Engineer: What is the target?

Analyst: It is a chemokine interleukin-8-like domain-containing protein from Tachysurus vachellii, possibly just one domain of it. The binder is a nanobody.

Engineer: The target sequence is: MTEGLFIQQPRCKCTKTIPMKFPDHLIVKMEKFQPGPHCKNTEIIATVKLIKLFTRCLNPDDVQVQNALKRRNLV

The starting nanobody is: EVQLVESGGGLVQAGGSLRLSCVASGIILEDSATAWYRQPPGNERDWVATIALSTPTYADSVKGRFTVSRDNAKNTLYLQMNSLEPEDTATYYCWDLRFDIWGQGTLVTVSS

Predicted starting complex, target first:
């Protein structure tokens, strides 16, 4: 029997991040995910509201991202 | 298809002015947050200015010299660059937050 189930890439939620160079008030929700067995990176996902809601991954090393997390008691 | 196309780059002497354009298709810029970035030769891409809905913001290095604006009828983002310095030499890119898409860039060279 072949082992037909391979995890061929990490199961991180974020494949890339975007710059946080837009107003903080557009972010209606931020989520911080700690490193774990499936992803070695800290992942920051913002829910952004313009005309509709969408999500984008933010860079944890960005000072503006860290400040946004602090404002939301997520650090 | 969503597309951003920059234009207006060129060679300009220090102290001069230049206006860049970013024409969008497939998205309505009025409904989004769109930004200018620049990449100096051999360096990383740096943020320049953003207009989100109707609110502009600027990097400290360009405040008072650069103005971002949008013409909703033409679906075009502008960057007015005044008092240009050799340090402003870079490829300038348009970026859209909602679609996470970049233009191909337009080169600005500022000579002393």
């Amino acid at each position: 029997m072949t082992e037909g189930l391979f995890i061929q890439q990490p199961r991180c939620k974020c494949t890339k991040t975007i710059p946080m160079k837009f107003p903080d008030h557009l972010i209606v929700k931020m989520e911080k995910f700690q490193p774990g067995p499936h992803c070695k990176n800290t992942e920051i996902i913002a829910t952004v509201k313009l005309i509709k809601l969408f999500t984008r991954c933010l860079n944890p090393d960005d000072v503006q991202v860290q400040n946004a997390l602090k404002r939301r008691n997520l650090v | 298809e969503v597309q951003l196309v920059e234009s207006g780059g060129g060679l300009v002497q220090a102290g001069g002015s230049l206006r860049l354009s970013c024409v969008a298709s497939g998205i309505i810029l009025e409904d989004s947050a769109t930004a200018w970035y620049r990449q100096p030769p051999g360096n990383e891409r740096d943020w320049v200015a953003t207009i989100a809905l109707s609110t502009p913001t600027y990097a400290d290095s360009v405040k008072g010299r650069f103005t971002v604006s949008r013409d909703n009828a033409k679906n075009t983002l502008y960057l007015q660059m005044n008092s240009l310095e050799p340090e402003d030499t870079a490829t300038y890119y348009c970026w859209d937050l909602r679609f996470d898409i970049w233009g191909q860039g337009t080169l600005v060279t500022v000579s002393s």

Where is the site?

Analyst: Numbering sequentially along each chain, without an antibody scheme, it spans the target's loop residues K16, I18, P19, K21, F22, P23, L50, I51 and K52, helical H25 and L26, and strand residues V48, F54 and R56. All structures and binding effects here are computed, and only experiments could confirm them.

Engineer: The first trial changes the binder's CDR3: W to N at position 95, R to P at 98 and D to L at 100. What happens?

Analyst: Predicted affinity falls sharply, and the variant cannot be placed reliably. Originally, W95 lies against the target's I18 and P19, R98 touches F54 and makes a backbone hydrogen bond to R56, and D100 forms a salt bridge with K16. The mutations remove a ring, a backbone NH and a charge together, so none can be singled out.

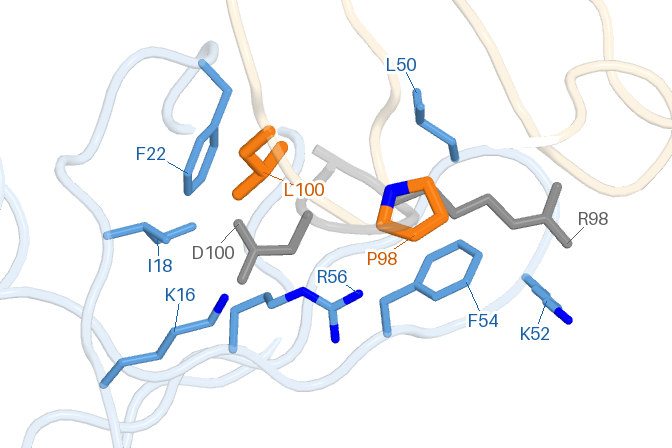
R to P at 98 and D to L at 100 near target K16, F54 and R56, with old side chains gray, new ones orange and target residues blue. Throughout, dashed lines are the polar contacts of just the one model drawn; the text counts only contacts that most of the models share.

Engineer: What about S to R at position 32, in CDR1?

Analyst: It underperforms in silico. The serine only grazes the target's L50, and the variant has no dependable pose. A long, charged side chain may fit poorly beside that leucine.

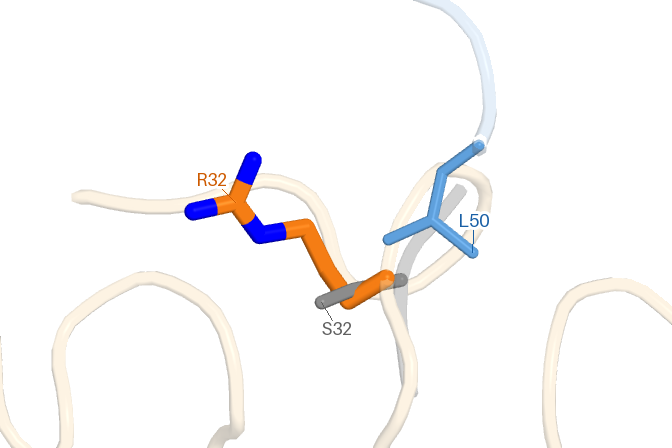
S to R at 32, beside target L50.

Engineer: And W to I at position 95 alone?

Analyst: The predicted effect is negative, again with an uncertain pose. Isoleucine is hydrophobic too, but probably cannot cover the target's I18 and P19 as the broad tryptophan ring does.

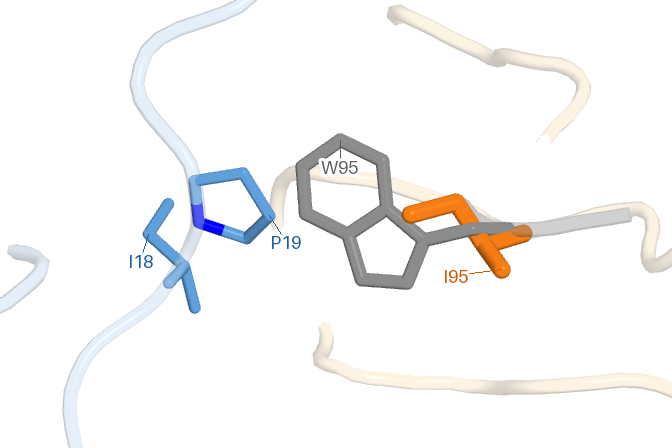
W to I at 95, laid onto the earlier pose, with target I18 and P19.

Engineer: What does D to E at position 31 do?

Analyst: Predicted affinity rises, making this the best design so far. Both CDR1 side chains rest against the target's I51 and carry the same charge, so the contacts do not explain the gain.

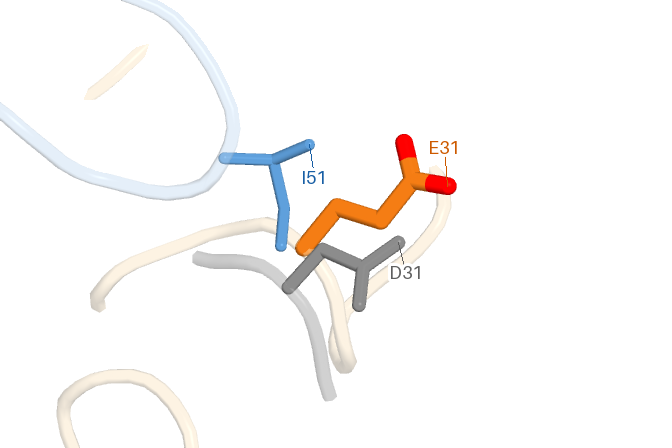
D to E at 31, beside target I51.

Engineer: How about R to L at position 98?

Analyst: That is predicted to stabilize the complex, and it is carried forward. Arginine puts a positive charge near the target's K52. Leucine nestles against L50, K52 and F54 and keeps the backbone bond to R56, while the binder's L97 also reaches L50. Relieved repulsion and better nonpolar contact plausibly both help.

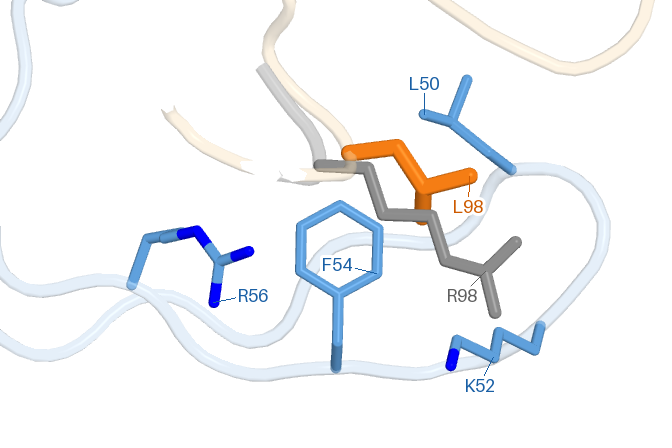
R to L at 98, with target L50, K52, F54 and R56.

Engineer: And S to G at position 54, in CDR2?

Analyst: The predicted effect is neutral, so serine stays. Neither residue makes lasting contact with the target.

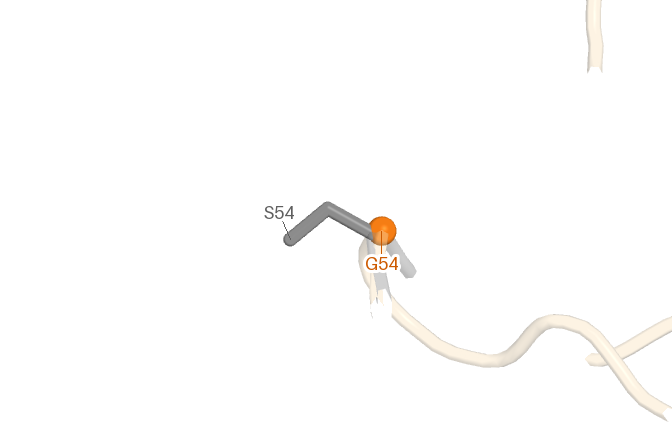
S to G at 54, with no target residue close enough to draw.

Engineer: What follows from D to E at position 100?

Analyst: Predicted affinity falls. Glutamate keeps the salt bridge to the target's K16 and adds one to R56, but leaves I18. Elsewhere, binder A33 gains target L50, while binder Y37 loses K21 and L97 loses L50. The longer side chain may shift the fit enough to outweigh the added charge pairing.

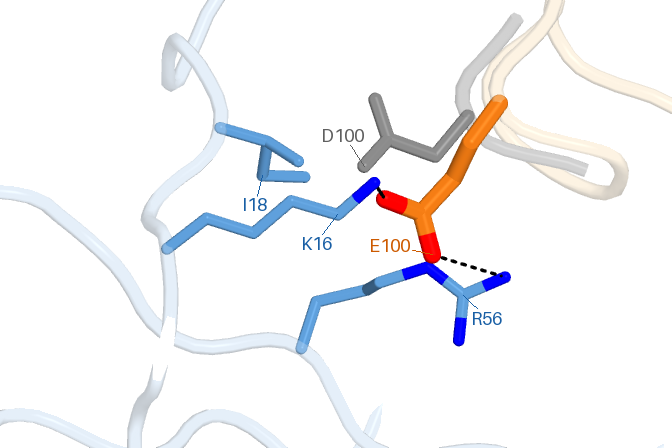
D to E at 100, with target K16, I18 and R56.

Engineer: What if we take E back to D at position 31?

Analyst: It performs about the same in silico, and glutamate stays. Contact with the target's I51 persists, though binder Y37 loses K21. The earlier preference for glutamate does not recur now that L98 is present, so it deserves caution.

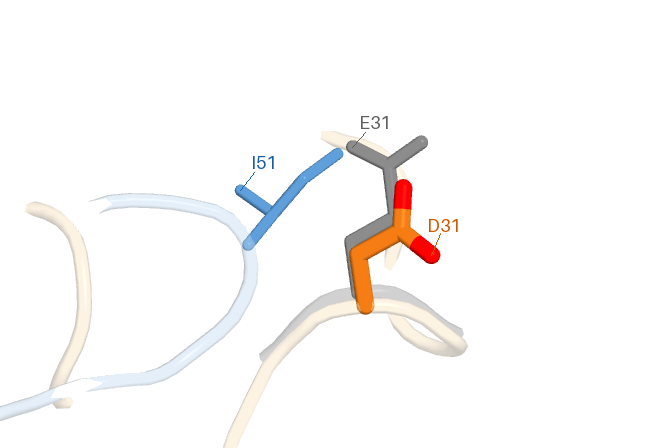
E to D at 31, beside target I51.

Engineer: How do E to S at position 31, S to N at 32 and T to R at 50 fare together?

Analyst: They are predicted to destabilize the complex severely, leaving no trustworthy pose. Beforehand, E31 meets the target's I51, S32 skims L50, and T50 hydrogen-bonds to the backbone of K21. An arginine near that lysine could be unfavorable, but the trial cannot separate the causes.

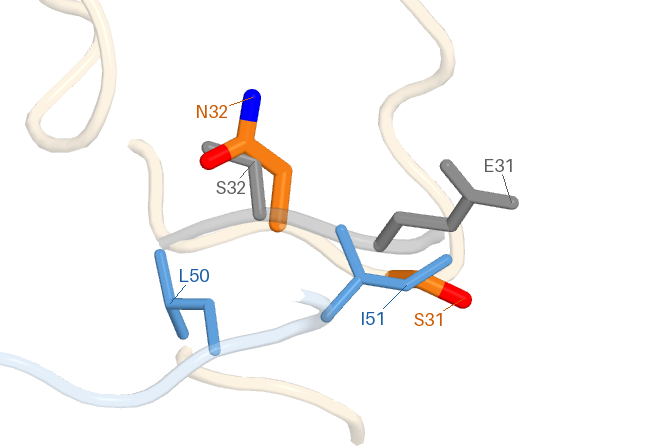
E to S at 31 and S to N at 32, laid onto the earlier pose, with target L50 and I51.

Engineer: And L to W at position 98?

Analyst: It underperforms the best design so far in silico. Tryptophan keeps leucine's contacts with the target's L50, K52, F54 and R56, but binder L97 loses L50. The bulkier ring may crowd its neighbor.

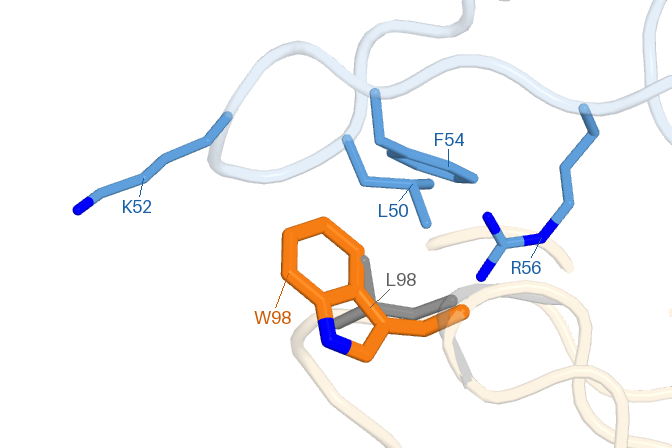
L to W at 98, with target L50, K52, F54 and R56.

Engineer: What about L to F at position 97?

Analyst: The predicted effect is negative. Leucine sits against the target's F22, L50 and F54, and phenylalanine adds V48 and R56. Binder A33 gains L50, but A52 loses P23. The ring may reach more residues at the expense of the fit nearby.

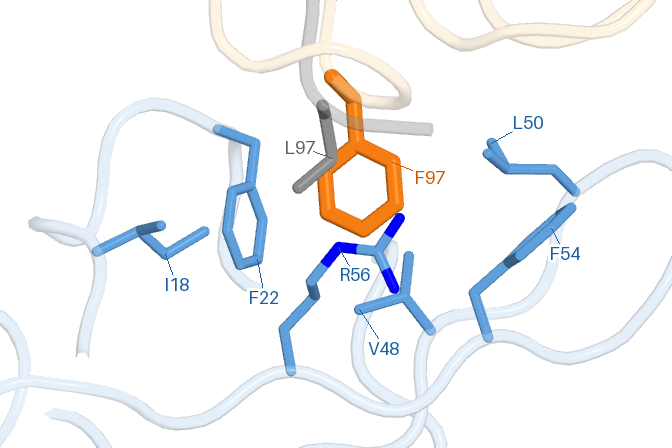
L to F at 97, with target F22, V48, L50, F54 and R56.

Engineer: What comes of T to E at position 55, T to I at 57 and F to Y at 99?

Analyst: The combination outperforms in silico and becomes the best design so far. Neither CDR2 threonine engages the target steadily. Now E55 lies against P23 and hydrogen-bonds to H25, while I57 meets F22. Y99, like the phenylalanine, only brushes R56. Binder A33 gains L50, whereas Y37 loses K21, W95 loses P19 and L97 loses L50. The new CDR2 contacts are a likely explanation, though no mutation is isolated.

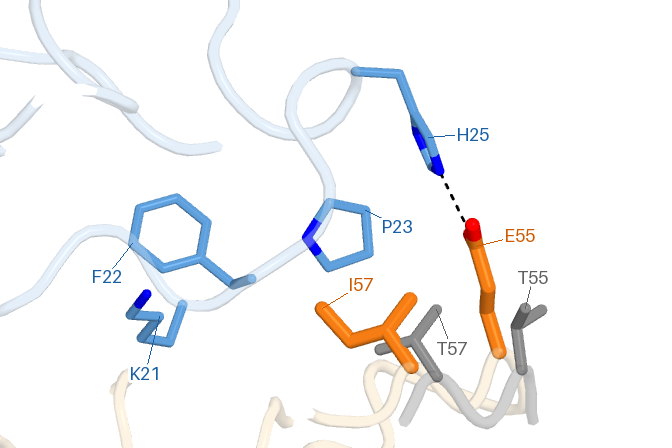
T to E at 55 and T to I at 57, with target F22, P23 and H25.

Engineer: And T to S at position 50?

Analyst: Predicted affinity drops. Serine keeps the hydrogen bond to the target's K21 backbone, and binder E55, W95 and L97 gain contact with H25, P19 and I18 respectively. However, L97 loses its backbone bond to R56. Threonine's methyl group may help hold the interface in register.

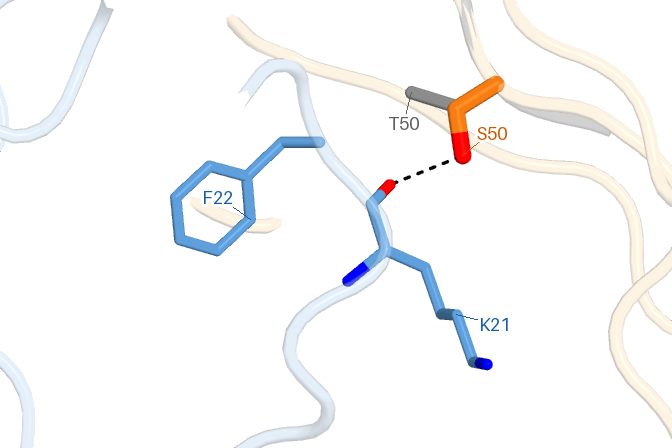
T to S at 50, with target K21 and F22.

Engineer: How about S to R at position 32, L to F at 97 and Y to L at 99?

Analyst: The predicted effect is strongly negative, and the pose is unresolved. The replaced L97 touches the target's F22 and F54 and bonds to R56, while S32 and Y99 are peripheral. The first two mutations each underperformed alone in earlier designs, so their costs may combine. The share of L99 is unknown.

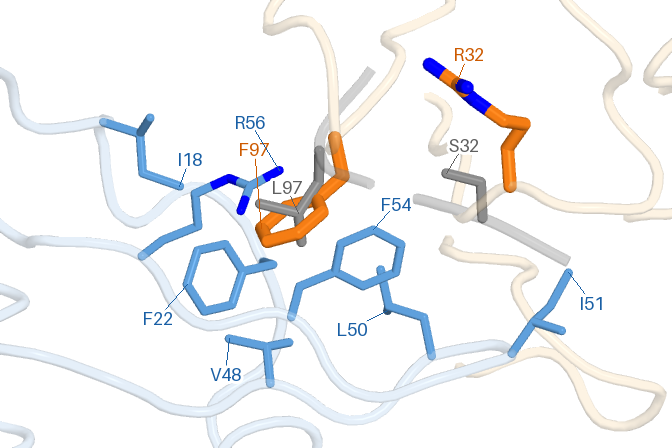
S to R at 32 and L to F at 97, with target F22, L50, F54 and R56.

Engineer: And E to D at position 31, A to G at 33 and L to K at 97?

Analyst: This underperforms badly in silico, with no reliable placement. The original residues meet the target's I51, L50, and F22 and F54 respectively. Aspartate was tolerated earlier, so suspicion falls on losing alanine's methyl group or putting a charge between aromatic rings, close to R56.

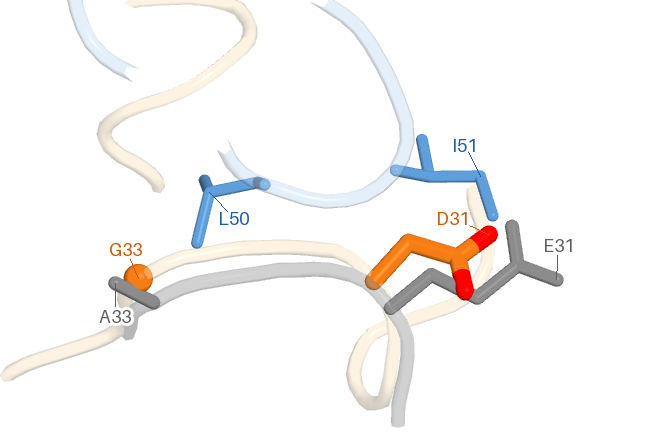
E to D at 31 and A to G at 33, laid onto the earlier pose, with target L50 and I51.

Engineer: What does P to I at position 56 do?

Analyst: It is predicted to stabilize the complex and is kept. Neither residue touches the target consistently, so contacts offer no explanation. Removing proline might let CDR2 position the neighboring E55 and I57 better.

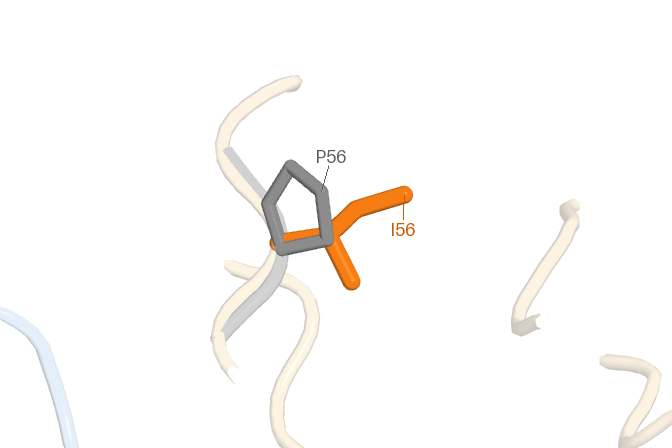
P to I at 56, with no target residue close enough to draw.

Engineer: And D to N at position 100?

Analyst: Predicted affinity falls. Asparagine is similar in size but neutral. It loses the salt bridge to the target's K16 and only grazes I18 and R56, suggesting that the charge matters.

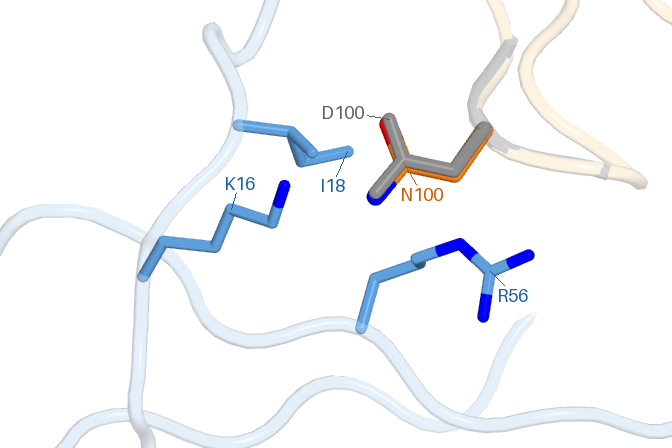
D to N at 100, with target K16, I18 and R56.

Engineer: What about E to A at position 55, L to Y at 98 and D to L at 100?

Analyst: The predicted effect is negative. A55 loses the hydrogen bond to the target's H25 and scarcely reaches P23. Y98 keeps F54 and the R56 bond but leaves K52. L100 trades the K16 salt bridge for contact with R56, and binder Y37 loses P19. Any of these losses could contribute.

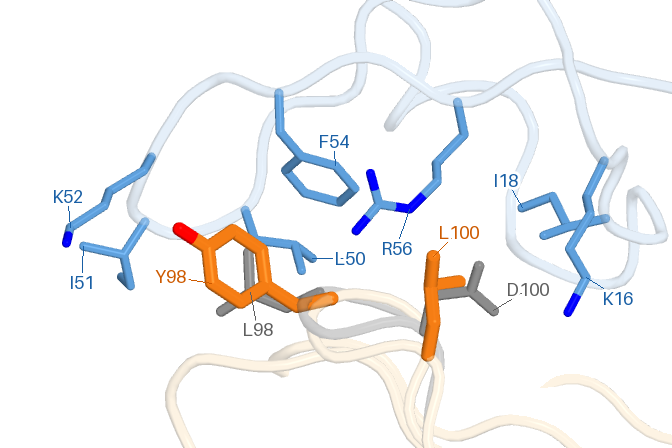
L to Y at 98 and D to L at 100, with target K16, K52, F54 and R56.

Engineer: Which design is best overall?

Analyst: The one from the P to I trial, carrying E31, E55, I56, I57, L98 and Y99. It far outperforms the start in silico, with a confidently predicted interface.

Its sequence is: EVQLVESGGGLVQAGGSLRLSCVASGIILEESATAWYRQPPGNERDWVATIALSEIIYADSVKGRFTVSRDNAKNTLYLQMNSLEPEDTATYYCWDLLYDIWGQGTLVTVSS

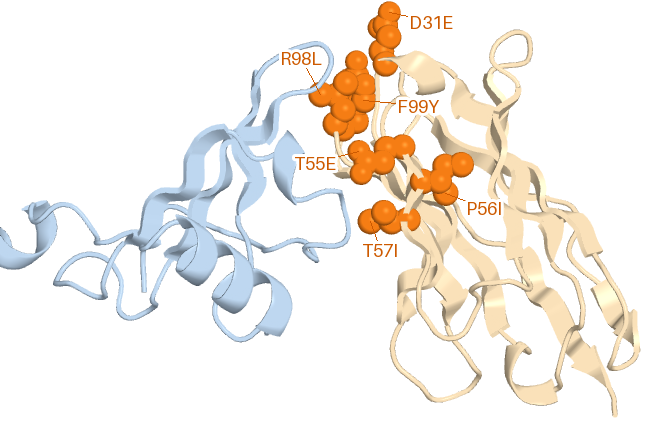
The final complex, with the target pale blue, the binder pale orange and side chains that differ from the start as orange spheres.

Engineer: So what does this target want from a binder?

Analyst: The predictions favor leucines at binder positions 97 and 98, covering the target's F22, F54 and K52, with backbone bonds to R56. They favor tryptophan at 95 against I18, a short acid at 100 for K16, and threonine at 50 for the K21 backbone. In CDR2, E55 facing H25 and I57 against F22 are favored as part of a group, along with isoleucine over proline at 56. Either acid serves at 31.

They disfavor arginine at 32 or 98, larger rings at 97 or 98, shrinking 50 or 95, and lengthening or neutralizing the acid at 100.